# Antibody edits against a lactococcin 972 family bacteriocin

The target was a lactococcin 972 family bacteriocin from Cellulomonas, possibly a single domain of the full protein.

Target sequence: MHSRRTITTLTLSAALALGGLTAATPAQAYDYLHDGVRIRSEPYTYAGVVGAGYPGQGAERLGLRQGSTYSYSNQWGTGTSSLWARNRNLVTGAVGWSGSFLIS

Starting antibody Fv: VH: QVQLVQSGAELKKPGSSVKVSCKASGYTFTGFYMNWVKQAPGQGLEWIGRIYPGRDKIHYNQDFKDKATLTVDKSTNTAYMELSSLRSEDTAVYYCARLPNLGLSDWGQGTLVTVSS VL: DIQMTQSPSTLSASVGDRVTITCKASENIEDDLSWYQQKPGKAPKLLIYGASTLETGVPSRFSGSGSGTDFTLTISSLQPDDFATYYCGQLDSSSMTFGQGTKVEVK

The two are predicted to dock like this:
Amino acid sequence: MHSRRTITTLTLSAALALGGLTAATPAQAYDYLHDGVRIRSEPYTYAGVVGAGYPGQGAERLGLRQGSTYSYSNQWGTGTSSLWARNRNLVTGAVGWSGSFLIS
Amino acid sequence: QVQLVQSGAELKKPGSSVKVSCKASGYTFTGFYMNWVKQAPGQGLEWIGRIYPGRDKIHYNQDFKDKATLTVDKSTNTAYMELSSLRSEDTAVYYCARLPNLGLSDWGQGTLVTVSS
Amino acid sequence: DIQMTQSPSTLSASVGDRVTITCKASENIEDDLSWYQQKPGKAPKLLIYGASTLETGVPSRFSGSGSGTDFTLTISSLQPDDFATYYCGQLDSSSMTFGQGTKVEVK
């Protein structure tokens, strides 16, 4: 499980709704780890590109699947993986498959 | 619909500077790189650089790093390119172009900059 | 730096012809290749990105193929509107490089 995180918290309204639980914490969005992360129609490096992701746009992870092998490079090093994430670009709305280690 | 509207043509003397504007509409300005491209008369396309308004990120073509300065004004959704120390070889049409995916999908109409004495 | 070399520099063709333009990268660029059309006095227009993905609104007679270093733009049946100059472009995380262009002209 790499770069995957989901946080859900419930909050009552700030000043006056603290009679019980809660806080609404923003759901953590994932993000693209480099410029031009491909969003593909299928979890394969040869599948057509349906969009791209750029750091700061944010991504919603929708699922995981094994696919073709891709290379990645991030702050921890370089490697290869066959794990793909179905994701939605939060700025453009594009939905498709990206290498899972290219999204945090 | 995405629109990129550039400032009008400029006639400049050698040694001066010019600032070309590109006003964007129809999309989230801070979410995409804005690119700048030079086309000298009768010549091909030459990439100048790109700027990401939502992050403090700028990339320049090495050939333009001492010629061009890219900035944005997020409050007006406007990208700018300033060319300094103008010379006759800077005479060209300059385009702004948005990078939404893996190609330059949206282009401004171009700004002719003419440098002559 | 990555160099993009287009062939041919000029191409004479008739309406209805199948037209093929090639673009060669000096090193492996995977699918990081786009194609643009430009007519005199107008801004370039994106046709294809990601080597083979057709931009919205571009006629289906245009297609792109290739990966690695060798890429092809094909017009399956040339139309009068297709006489123009075509550029390939390579885009990476920090730069962009265009080919020198291919002019497609009548005859």
């Amino acid at each position: 499980m790499h770069s995957r995180r989901t946080i859900t918290t419930l909050t009552l309204s700030a000043a006056l709704a603290l009679g019980g639980l809660t806080a609404a914490t923003p759901a953590q969005a994932y993000d693209y780890l480099h410029d031009g992360v491909r969003i593909r129609s299928e979890p394969y490096t040869y599948a057509g590109v349906v969009g791209a992701g750029y750091p700061g746009q944010g991504a919603e992870r929708l699922g995981l699947r094994q696919g073709s092998t891709y290379s990645y490079s991030n702050q921890w090093g370089t490697g290869t993986s066959s794990l793909w994430a179905r994701n939605r670009n939060l700025v453009t709305g594009a939905v498709g498959w990206s290498g899972s280690f290219l999204i945090s | 619909q995405v629109q990129l509207v550039q400032s009008g043509a400029e006639l400049k003397k050698p040694g001066s500077s010019v600032k070309v504007s590109c006003k964007a509409s129809g999309y989230t300005f801070t979410g995409f790189y804005m690119n700048w491209v030079k086309q000298a008369p009768g010549q091909g396309l030459e990439w100048i650089g790109r700027i990401y308004p939502g992050r403090d990120k700028i990339h320049y073509n090495q050939d333009f790093k001492d010629k061009a300065t890219l900035t944005v004004d997020k409050s007006t959704n406007t990208a700018y390119m300033e060319l300094s120390s103008l010379r006759s070889e800077d005479t060209a049409v300059y385009y702004c172009a948005r990078l939404p995916n893996l190609g330059l999908s949206d282009w401004g109409q171009g700004t002719l900059v003419t440098v002559s004495s | 730096d990555i160099q993009m070399t287009q062939s041919p520099s000029t191409l004479s063709a008739s309406v209805g012809d199948r037209v093929t333009i090639t673009c060669k990268a000096s090193e492996n660029i995977e699918d990081d290749l786009s194609w643009y059309q430009q007519k005199p006095g107008k801004a370039p227009k994106l046709l294809i990105y990601g080597a083979s993905t057709l931009e919205t609104g571009v006629p289906s007679r245009f297609s792109g193929s290739g990966s690695g270093t060798d890429f092809t733009l094909t017009i399956s049946s040339l139309q009068p509107d297709d006489f123009a100059t075509y550029y390939c472009g390579q885009l990476d995380s920090s730069s962009m490089t265009f080919g020198q262009g291919t002019k497609v002209e009548v005859k």

The target site comprised strand residues G36, R38, R40 and V50 to A52, with loop residues D35, V49, Y54 to Q57, V91 and T92. Antibody residues are labelled heavy or light and numbered sequentially along each chain; unlabelled residues are the target's.

All structures and outcomes were computed, and none was checked by experiment. Each variant was compared with the baseline, the best design up to that point.

## 1. Light S93P

Light S93P left the ranking essentially unchanged and was not kept. This CDR-L3 serine only grazed D35, as did the proline, suggesting that its hydroxyl contributed little.

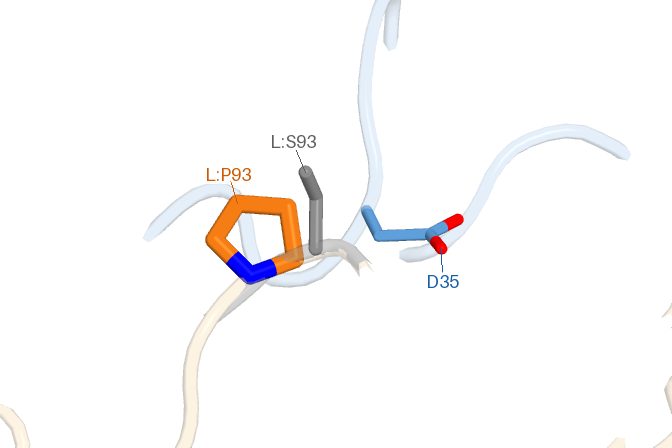
Light S93P beside D35, with the old side chain gray, the new one orange and target residues blue. These views use one predicted model apiece and draw its polar contacts as dashes; the description keeps to bonds found in a majority of the models.

## 2. Heavy Y52F

Heavy Y52F ranked higher and became the baseline. The CDR-H2 tyrosine had hydrogen-bonded to the P55 backbone, whereas phenylalanine, lacking the hydroxyl, lay only loosely against Y54 and P55. The bond was evidently dispensable, but the contacts did not explain the gain.

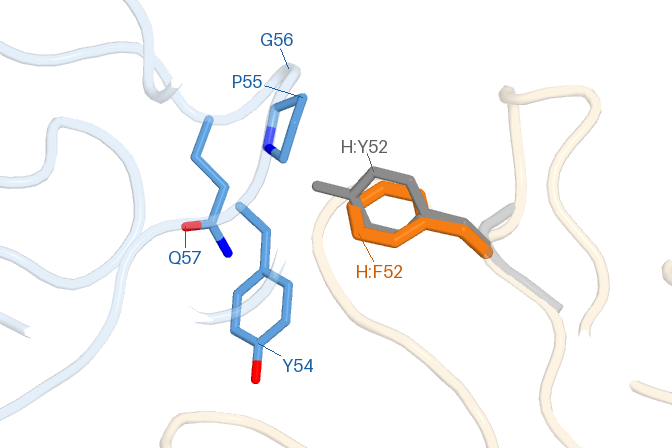
Heavy Y52F with target Y54, P55, G56 and Q57.

## 3. Light S93P

Repeated on the new baseline, light S93P was again neutral and was set aside. Both residues remained at the fringe of D35, so the position appeared tolerant even of proline's rigid ring.

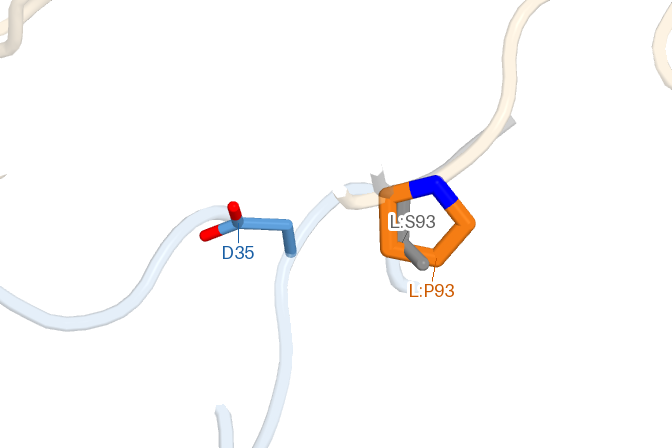
Light S93P with target D35.

## 4. Heavy T28A

Heavy T28A made no appreciable difference, and threonine stayed. Neither residue at this CDR-H1 position held a lasting contact with the target, so trimming the side chain probably cost the interface nothing.

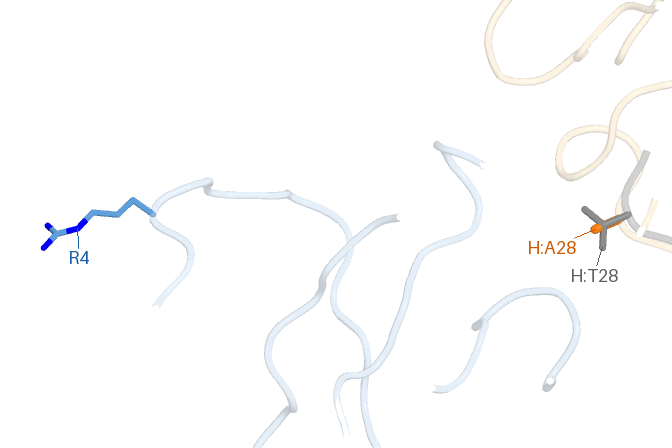
Heavy T28A with target R4.

## 5. Heavy L102Y

Heavy L102Y was expected to hurt severely and was rejected. The CDR-H3 leucine had nestled against R38, V49 and A52; with tyrosine, the complex could not be modelled reliably. A larger, rigid, hydroxyl-bearing ring may have been a poor match for this patch.

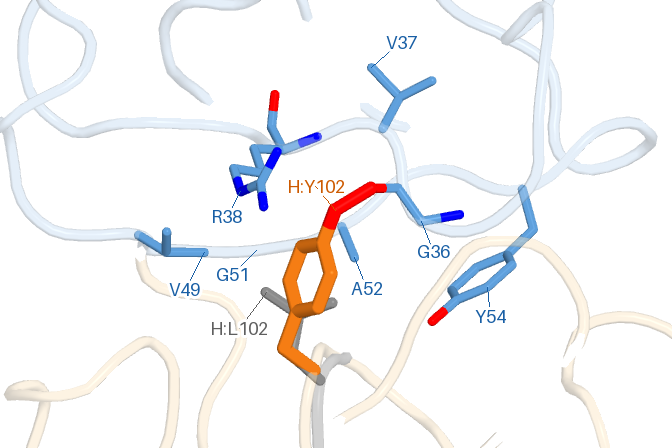
Heavy L102Y with target G36, V37, R38, V49, G51, A52 and Y54.

## 6. Heavy L102K

Heavy L102K ranked far lower and was discarded. Again, no dependable binding arrangement emerged. Lysine would have brought a positive charge close to R38 and the nonpolar V49 and A52. Together, the two replacements suggested a need for a compact, hydrophobic side chain.

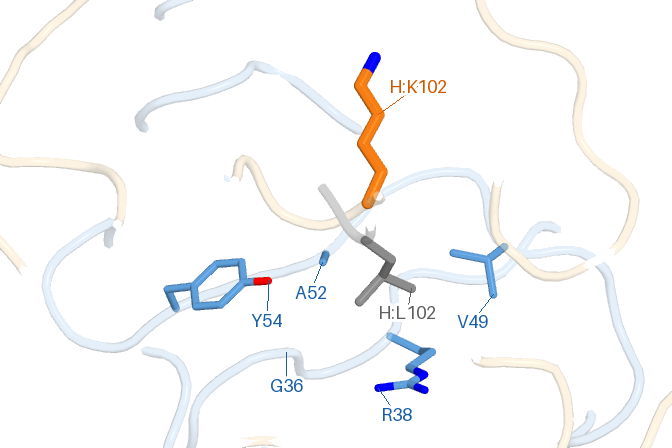
Heavy L102K, laid onto the earlier design's pose, with target G36, R38, V49, A52 and Y54.

## 7. Light Y49F

With light Y49F the ranking held level, and tyrosine was retained. This framework residue had brushed V49 and V50, while phenylalanine brushed only V49. The hydroxyl seemed to add little in this baseline.

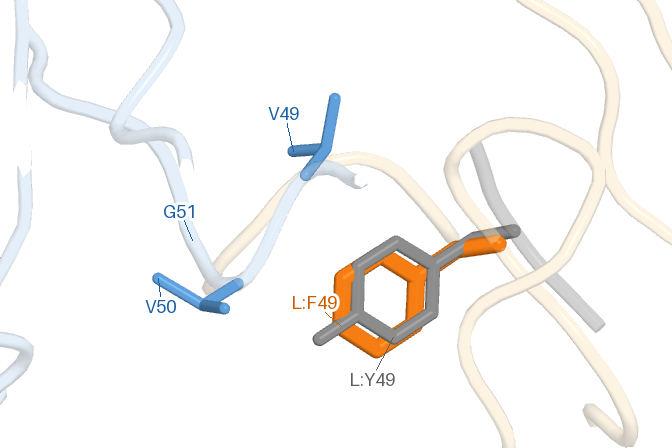
Light Y49F with target V49, V50 and G51.

## 8. Heavy P100V

Heavy P100V was expected to help and was carried forward. The CDR-H3 proline had made marginal contact with Y54 and T92, and valine had no persistent contact at all. However, neighboring heavy N101 now packed against G51. The benefit was plausibly indirect: removing proline's backbone constraint may have let the loop settle against the target strand.

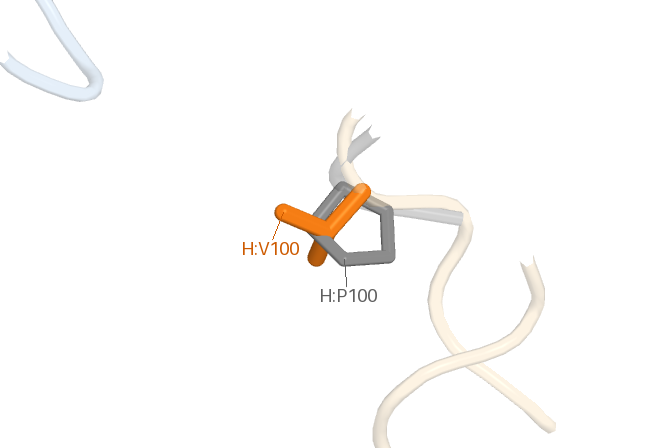
Close-up of heavy P100V, with no target residue near enough to be drawn.

## 9. Light T53F

Light T53F ranked much lower, so the baseline stood. The CDR-L2 threonine had hydrogen-bonded to the V49 backbone. Phenylalanine rested against G48 and V49 but could not form that bond, suggesting that a small polar group suited this exposed backbone better than a bulky ring.

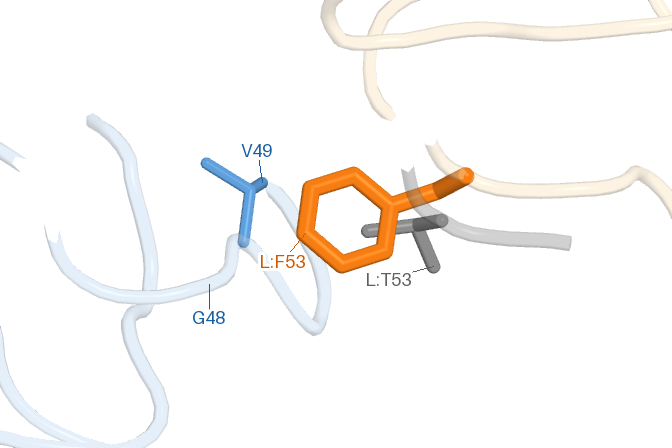
Light T53F with target G48 and V49.

## 10. Heavy Y33L

Heavy Y33L was expected to hurt greatly and was dropped. The CDR-H1 tyrosine had hydrogen-bonded to D35 and packed against both D35 and Y54; leucine kept only the Y54 contact. Heavy R55 also lost a salt bridge to D35 that was present in the baseline.

New salt bridges joined heavy R50 to D35 and light E30 to R38, and heavy F52 met G56, but these did not compensate. Tyrosine's pairing of a ring with a hydroxyl probably anchored this region.

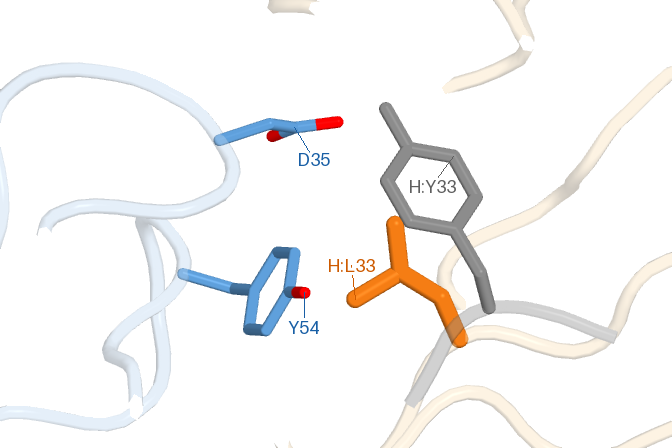
Heavy Y33L with target D35 and Y54.

## 11. Light D32S

Light D32S ranked higher and entered the baseline. The CDR-L1 aspartate had formed a salt bridge with R38, which serine scarcely reached. The lost contact did not account for the improvement. One possibility was that, with light D31 already pairing with R38, an adjacent carboxylate cost more in repulsion or lost hydration than it returned.

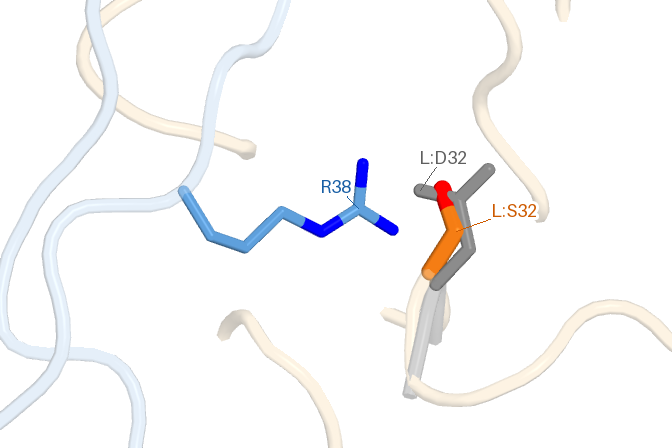
Light D32S with target R38.

## 12. Heavy D56G

Heavy D56G was expected neither to help nor to hurt, and was not adopted. This CDR-H2 position made no consistent target contact with either residue, and the loop apparently tolerated losing the charge and gaining flexibility.

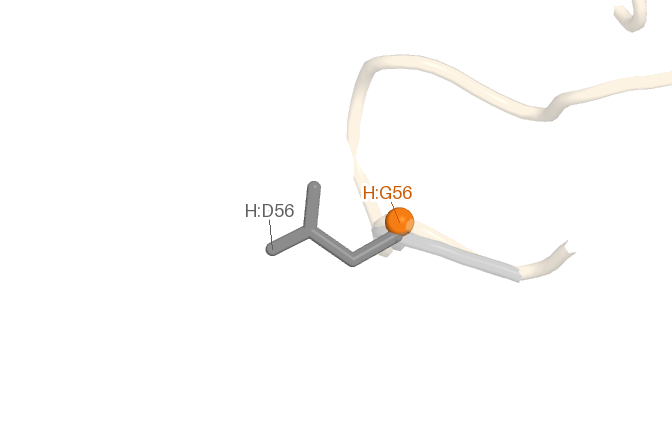
Close-up of heavy D56G, with no target residue within drawing range.

## 13. Heavy G31K

Heavy G31K was expected to help, and the variant became the baseline. The CDR-H1 glycine had offered only a backbone hydrogen bond to Q57. Lysine preserved it, added a hydrogen bond to the G56 backbone and packed against V91. Its long nonpolar stem and amino tip likely suited a spot offering both a hydrophobic surface and a backbone carbonyl. Elsewhere, light Y49 gained a hydrogen bond to the V50 backbone.

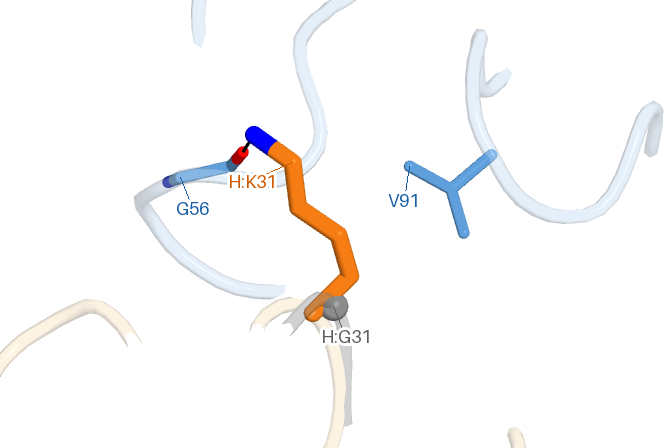
Heavy G31K with target G56 and V91.

## 14. Light D31W

Light D31W ranked lower and was not retained. The CDR-L1 aspartate had formed salt bridges with R38 and R40, whereas tryptophan merely skimmed R38. Heavy L102 also exchanged its V49 contact for one with G36. The arginines probably needed an acidic partner, a role the neutral ring could not fill.

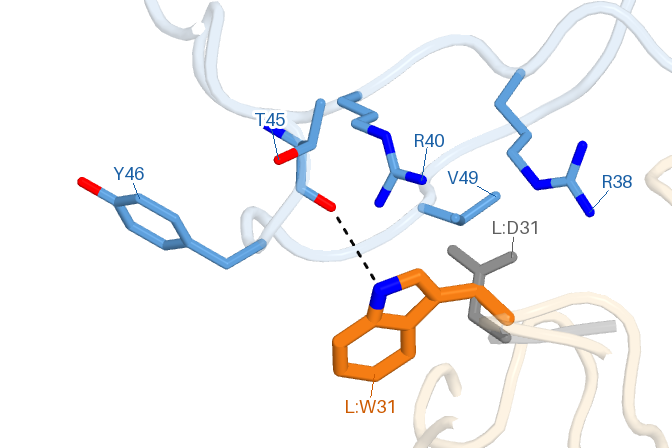
Light D31W with target R38, R40, T45, Y46 and V49.

## 15. Heavy F52R

Heavy F52R ranked about level with the baseline, so phenylalanine remained. Arginine replaced the faint contacts with Y54 and P55 by a hydrogen bond to the P55 backbone, and heavy L102 gained contact with G36. Meanwhile, heavy R55 lost its salt bridge to D35, and these changes may have cancelled out. As with tyrosine, bonding to P55 from this position gave no net advantage over phenylalanine.

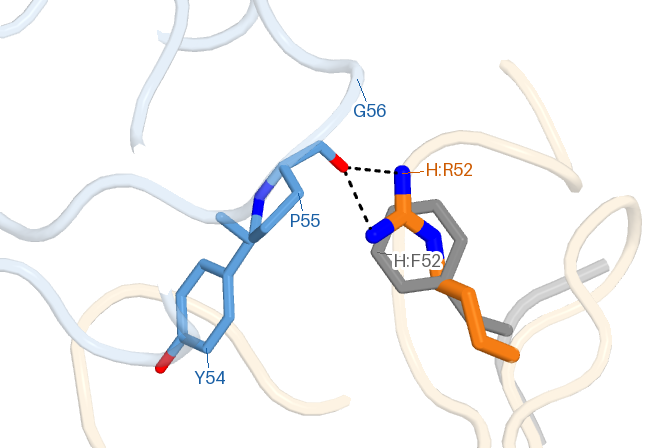
Heavy F52R with target Y54, P55 and G56.

## The final design and the target's preferences

The best design combined heavy G31K, Y52F and P100V with light D32S. It ranked far higher than the start, and its interface was predicted with confidence.

Final antibody Fv: VH: QVQLVQSGAELKKPGSSVKVSCKASGYTFTKFYMNWVKQAPGQGLEWIGRIFPGRDKIHYNQDFKDKATLTVDKSTNTAYMELSSLRSEDTAVYYCARLVNLGLSDWGQGTLVTVSS VL: DIQMTQSPSTLSASVGDRVTITCKASENIEDSLSWYQQKPGKAPKLLIYGASTLETGVPSRFSGSGSGTDFTLTISSLQPDDFATYYCGQLDSSSMTFGQGTKVEVK

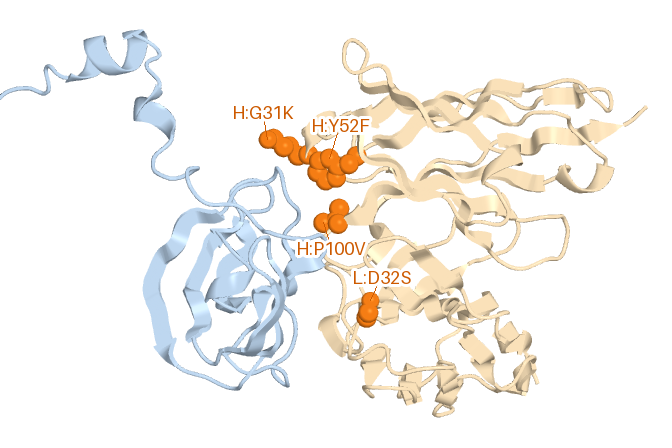
The final complex, with the target pale blue, the antibody pale orange and side chains that differ from the start as orange spheres.

The predictions favored a compact hydrophobe, heavy L102, against R38, V49 and A52, and an aromatic hydrogen-bond donor, heavy Y33, across D35 and Y54. They also favored the small hydroxyl of light T53 at the V49 backbone, the acid of light D31 facing R38 and R40, and the long side chain of heavy K31 reaching G56 and V91. Heavy F32, R55, L99 and N101 also lined the modelled interface but were never varied.

The predictions argued against tyrosine or lysine at heavy 102, leucine at heavy 33, and large aromatic rings at light 31 or 53. They preferred valine to proline at heavy 100, serine to aspartate at light 32, and phenylalanine to tyrosine at heavy 52. The last two preferences each gave up a polar contact, so a modelled hydrogen bond or salt bridge was not in itself a reason to keep a residue.